# Shaping a nanobody against 7,8-dihydroneopterin aldolase

The target, 7,8-dihydroneopterin aldolase from Barnesiella: MRTSIHIGALRFYAHHGVLPQEQKVGNYFKVETTLYTDFSRALVTDELTDTLNYAEVCQIISDEMAIPSRLLEHVAGRIINSLRSHYPQITGGRLIVTKEKPPIPGDIRDVSVIVEW

The starting nanobody: QLQLVESGGGLVQAGGSMRLSCAASGTIIGYRMGWHRQAPGKQRELVARIGSVRTYYDDSVKGRFTISRDNTKNTVYLQMNSLKVEDTAVYYCAANSFLRVTPPDYFDYWGQGTQVTVSS

Folding the sequences together gives this model.
């Protein structure tokens, strides 16, 4: 049996970007993630201590989104490192960081970076 | 509604230390907490911010001030070392819920402030 927790897209206002106007004004971003962790015991015990607390995961993601990075890749790396450091029981995952309405010529709705580990 | 009360301010000589406390009326779990200051004639400025695991410091206080939180006591602290005359200000505790989609430096809840005076 393999178990995971999926957190659907969380929306943030943040200041990630390489352009000075992005860094000053900010933009909307989304973070979506699937985290592999063995919570098979919680299927039986119904104990919070036997699973990954996804409310805490969301708070950690929010912490990293509040600190500006130039690159989406860098903020994704900080999120992954922070989650793995706080929750050693995370064995792998998939993280998607999306910038909405990026300041790029053309009609681009958003841009995402995706990291799987 | 979260209520915040600061304490620990007062008069201190330059080079000295002081610890501010902020007692919350309820749980601070799920809140980003911060300390701001306002010197006479200046705009209120962020001094330090603490989330669940991350801290942020203004460059003017980095290395001298430490923000911390005790979620069991619903209290936030600001340890201020190597105080300078320019640190003289009213210091405010502030909070914002992680559930709000707001800029990182936006805070909904504010204390009434505590005066810190650094004398030469």

The nanobody's CDR1 and CDR2 meet a target helix bearing Ser62, Asp63 and Glu64, while CDR3 reaches toward a strand bearing Phe12 and Tyr13. Residues are numbered sequentially along each chain, without an antibody numbering scheme. Every structure and binding effect described here is computed rather than measured. Each variant is compared with the reference, the best design so far.

## CDR2 and the acidic helix

Q: What happens on changing binder arginine 54 to asparagine?

A: The variant ranks far lower. Arg54 forms a salt bridge with target Glu64, lies against Ile67 and makes a backbone hydrogen bond to Asp63. With asparagine, no reliable binding arrangement emerges, suggesting that arginine's charge or reach matters.

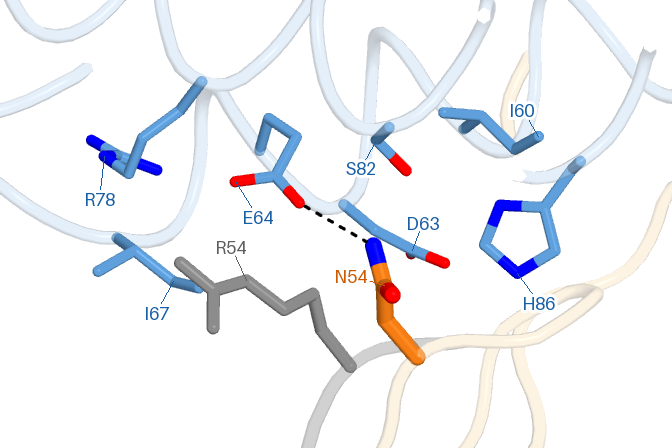
Arginine 54 to asparagine, with the old side chain gray, the new one orange and target residues, including Asp63, Glu64 and Ile67, blue. Only one of the repeated predictions is pictured each time, with dashes for its possible hydrogen bonds; some don't hold up in repeat predictions, and the text doesn't count them.

Q: And binder arginine 54 to aspartate?

A: A much weaker binder is expected, again with uncertain placement. Aspartate cannot supply the salt bridge and probably repels target Asp63 and Glu64.

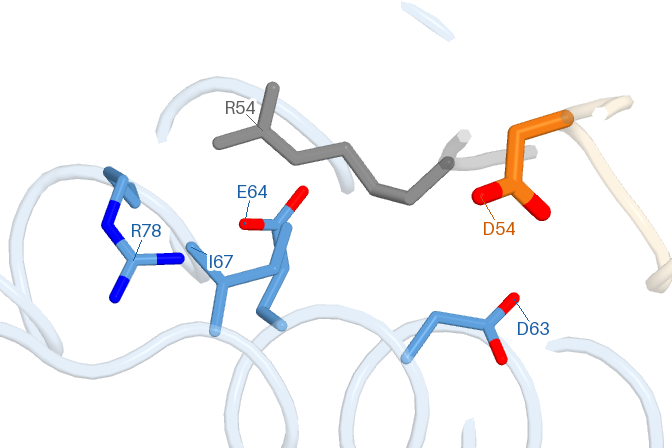
Arginine 54 to aspartate, beside target Asp63, Glu64, Ile67 and Arg78.

Q: How does binder serine 52 to aspartate fare?

A: It comes out far behind in the prediction. Ser52 hydrogen-bonds to target Asp63 through both backbone and side chain, whereas the variant cannot be placed confidently. Bringing two carboxylates together is a likely cause.

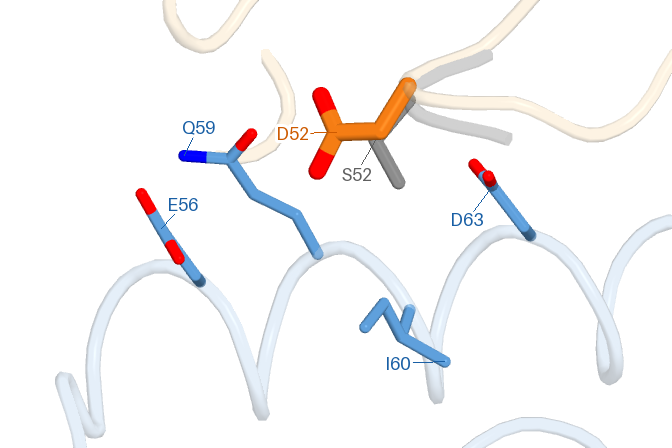
Serine 52 to aspartate, overlaid on the reference pose, with target Glu56, Gln59, Ile60 and Asp63.

Q: What follows from changing binder arginine 49 to lysine?

A: The design ranks far lower. Arg49 only grazes target Ala66 and Ile67, yet lysine leaves no dependable model of the complex. Those contacts do not explain the loss, but positive charge alone appears insufficient.

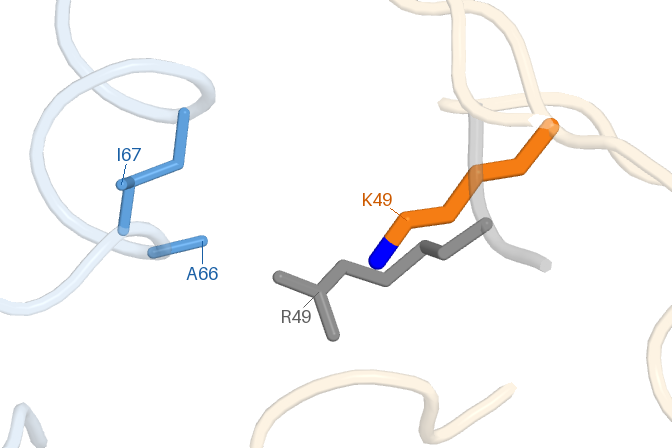
Arginine 49 to lysine, near target Ala66 and Ile67.

Q: What about binder serine 52 to glutamate?

A: This is expected to be a much weaker binder. Where serine bonded to target Asp63, glutamate yields no trustworthy pose. Both acids fare alike, which points to charge repulsion.

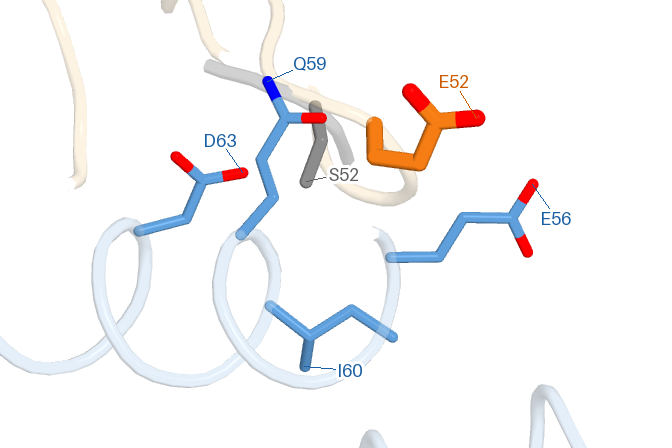
Serine 52 to glutamate, facing target Glu56, Gln59, Ile60 and Asp63.

Q: Where does binder valine 53 to tyrosine rank?

A: It ranks higher and becomes the reference. Tyrosine keeps valine's packing against target Ile60, Asp63 and His86 and its backbone bond to Asp63, while adding hydrogen bonds to Glu64 and Ser82. A ring tipped with a hydroxyl seems to suit this partly polar surface. Binder Arg54 also no longer sits close to the like-charged target Arg78.

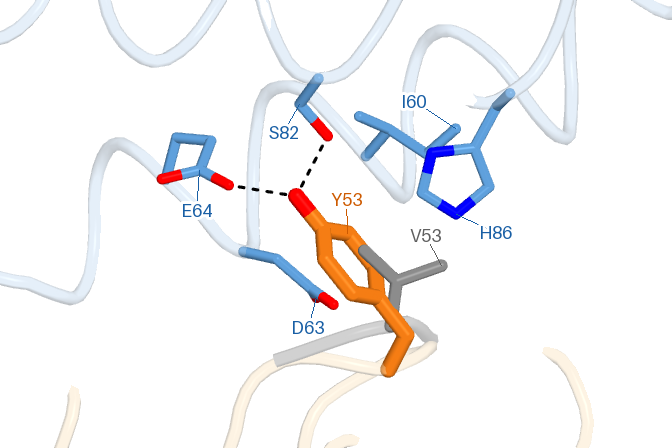
Valine 53 to tyrosine, among target Ile60, Asp63, Glu64, Ser82 and His86.

## CDR3 and the edge of CDR1

Q: What is the effect of changing binder phenylalanine 98 to alanine?

A: The variant comes out ahead in the prediction, so Ala98 joins Tyr53 in the reference. The ring's packing against target Gln59 and Ser62 gives way to a backbone hydrogen bond to Ser62, and binder Leu99 now rests against target Phe12 and Cys58. Removing bulk may let the loop settle closer.

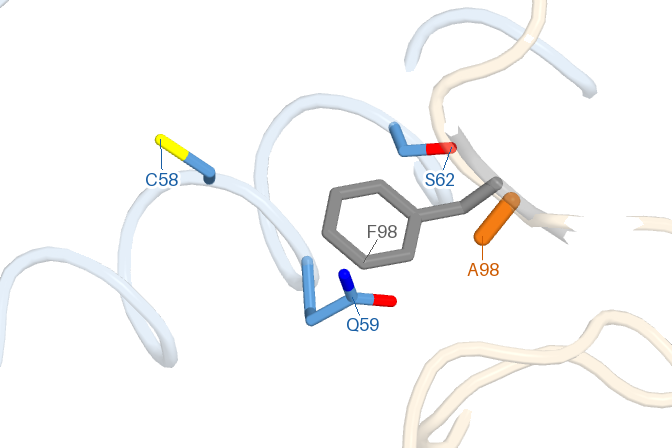
Phenylalanine 98 to alanine, beside target Cys58, Gln59 and Ser62.

Q: And binder alanine 98 to glycine?

A: It ranks lower. The backbone bond to target Ser62 persists, so the contacts offer no explanation. Glycine may make the loop too flexible.

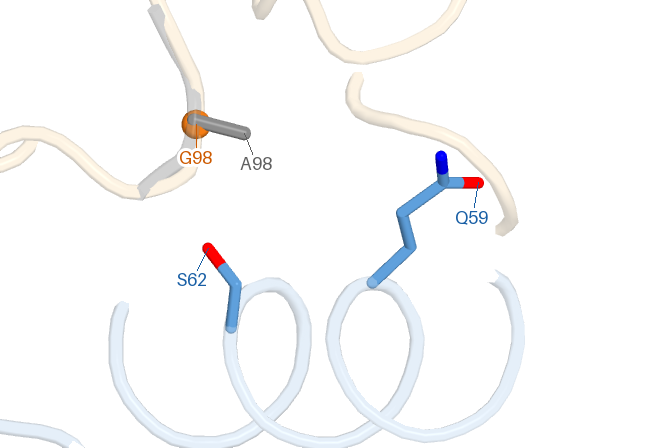
Alanine 98 to glycine, with target Gln59 and Ser62.

Q: How does binder proline 104 to threonine compare?

A: A weaker binder is expected. Proline nestles against target His15 and Ala66, while threonine merely brushes Ala66. The compact, rigid ring probably provides both fit and loop shape.

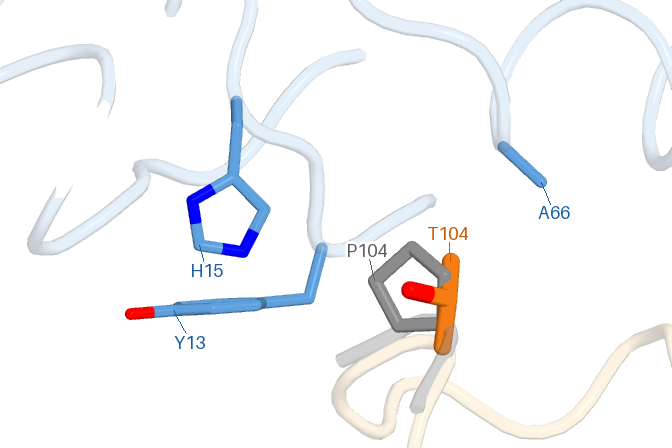
Proline 104 to threonine, near target Tyr13, His15 and Ala66.

Q: What does binder glycine 30 to glutamate do?

A: It comes out about level in the prediction, and the reference keeps glycine. Either residue only skims target Gln59, so the added side chain seems to find no partner.

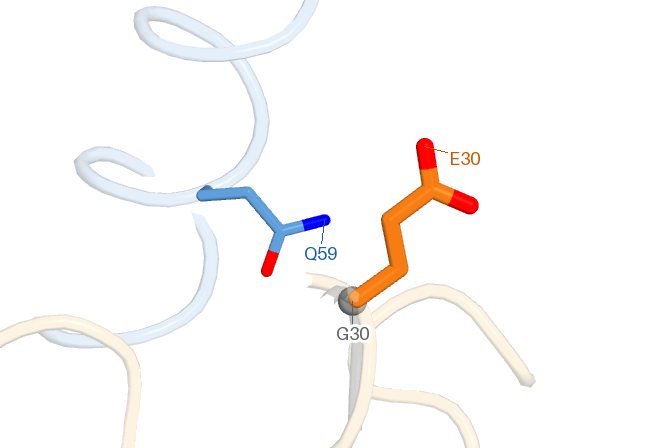
Glycine 30 to glutamate, beside target Gln59.

## CDR2 along the helix face

Q: What happens on changing binder serine 52 to tyrosine?

A: The variant is expected to be a stronger binder, and Tyr52 is carried forward. It gives up serine's side-chain bond to target Asp63 but keeps the backbone bond and lies across Glu56, Gln59 and Ile60. Binder Gly30 also gains a backbone hydrogen bond to target Gln59. There is evidently room for a large neutral residue, supporting charge as the trouble with the acids.

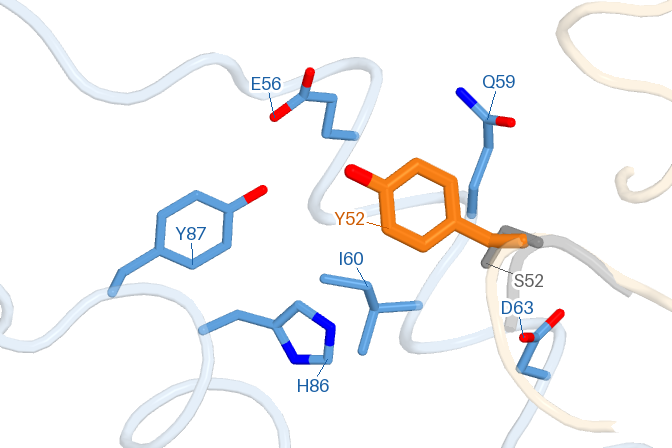
Serine 52 to tyrosine, with target residues including Glu56, Gln59, Ile60 and Asp63.

Q: How does binder glycine 51 to alanine fare?

A: It falls far behind in the prediction. Contact with target Asp63 stays marginal, but binder Leu99 loses its packing against target Phe12, as does binder Pro104 against target His15. The methyl group may crowd its neighbours or alter the backbone, shifting the whole nanobody.

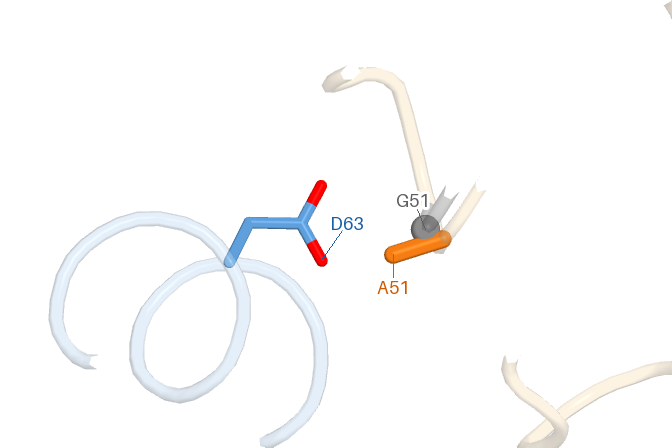
Glycine 51 to alanine, next to target Asp63.

Q: What about binder tyrosine 52 to glycine?

A: The design ranks far lower. Only the backbone bond to target Asp63 survives at this position. Binder Val101 and Pro104 lose their packing against target Phe12 and His15, respectively, and binder Arg54 again approaches target Arg78. The ring may help orient the entire interface.

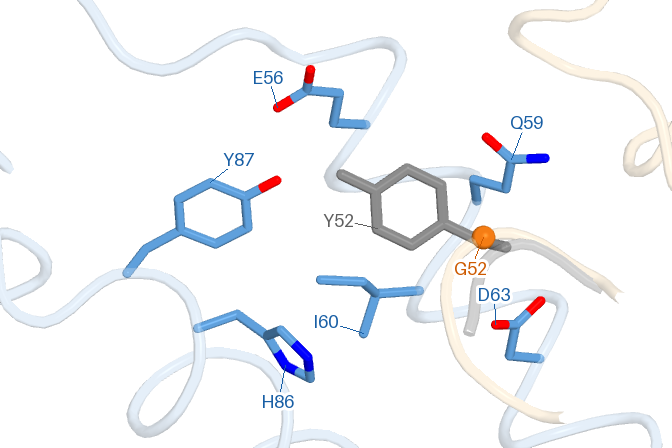
Tyrosine 52 to glycine, with target residues including Glu56, Gln59, Ile60 and Asp63.

## Across the strand and helix contacts

Q: What follows from changing binder proline 103 to asparagine?

A: Binding is expected to be weaker. Asparagine trades proline's packing against target Tyr13 for a hydrogen bond to target His15, and binder Pro104 loses its own packing against that histidine. The new bond apparently does not repay these losses.

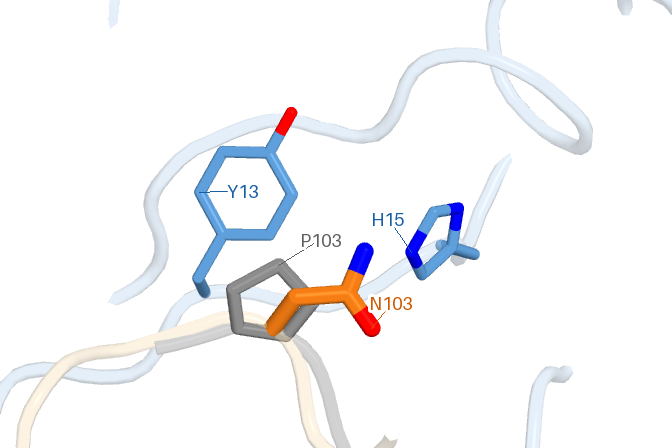
Proline 103 to asparagine, beside target Tyr13 and His15.

Q: Where does the reversal, binder tyrosine 53 to valine, rank?

A: It ranks lower. Valine keeps the backbone bond to target Asp63 but loses the packing against Asp63 and His86 and the hydrogen bonds to Glu64 and Ser82. Binder Arg54 also returns near target Arg78. Tyr53 thus appears useful even with Tyr52 present.

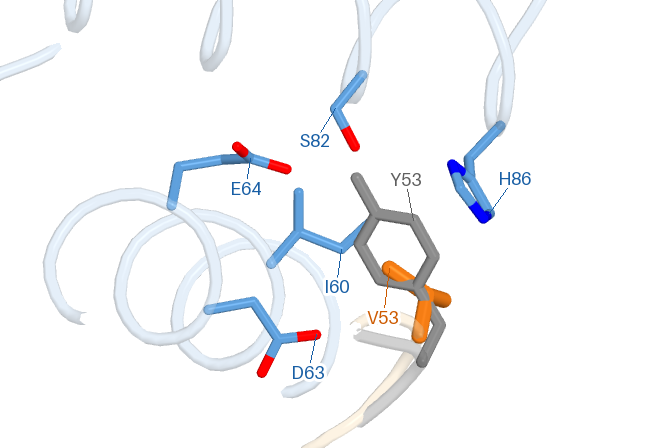
Tyrosine 53 to valine, among target Ile60, Asp63, Glu64, Ser82 and His86.

Q: What does binder arginine 49 to aspartate do?

A: The prediction puts it far behind. Arginine's faint touch on target Ala66 disappears, along with binder Arg32's hydrogen bond to target Ser62 and the packing of binder Val101 and Pro103 against target Phe12 and Tyr13. Together with the lysine result, this suggests that arginine specifically supports the binding loops.

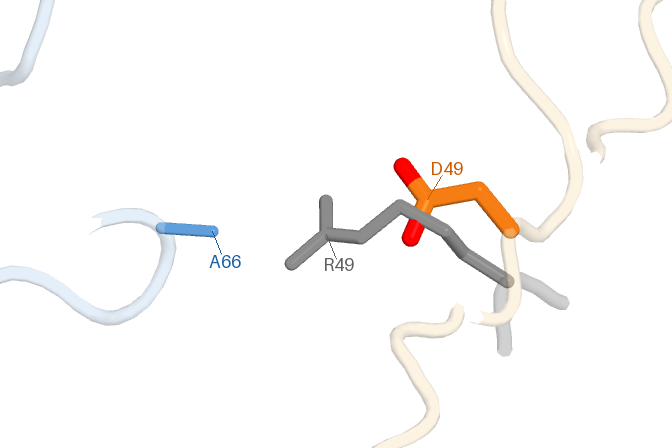
Arginine 49 to aspartate, near target Ala66.

Q: How does binder proline 103 to glycine compare?

A: It ranks lower. Glycine scarcely reaches target Tyr13, where proline sat against it. Both replacements here lose that packing, consistent with proline's tendency to pair well with aromatic rings.

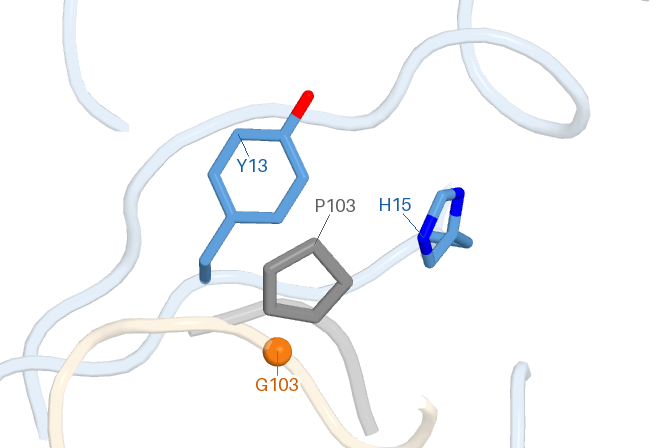
Proline 103 to glycine, with target Tyr13 and His15.

## The whole interface

The best design combines serine 52 to tyrosine, valine 53 to tyrosine and phenylalanine 98 to alanine. It ranks far higher than the start, and its interface is predicted with confidence.

Its sequence: QLQLVESGGGLVQAGGSMRLSCAASGTIIGYRMGWHRQAPGKQRELVARIGYYRTYYDDSVKGRFTISRDNTKNTVYLQMNSLKVEDTAVYYCAANSALRVTPPDYFDYWGQGTQVTVSS

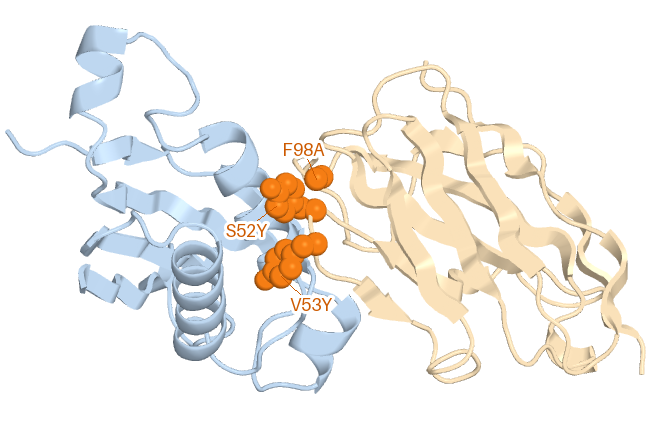
The final complex, with the target pale blue, the binder pale orange and side chains that differ from the start as orange spheres.

Against the acidic helix, the predictions favor binder positions 52 to 54 making backbone hydrogen bonds to target Asp63. Tyrosine at 52 covers the helix face, tyrosine at 53 bonds to target Glu64 and Ser82, and arginine at 54 supplies the salt bridge. Binder Gly30 and Arg32 add hydrogen bonds to target Gln59 and Ser62.

In CDR3, they favor alanine at 98, nonpolar Leu99 and Val101 against target Phe12, and prolines at 103 and 104 against target Tyr13 and His15. They disfavor acids at binder positions 52 and 54, and glycine at 52, 98 or 103. They also favor leaving binder Arg49 and Gly51 alone: both hardly meet the target, yet even conservative replacements carry a large predicted cost.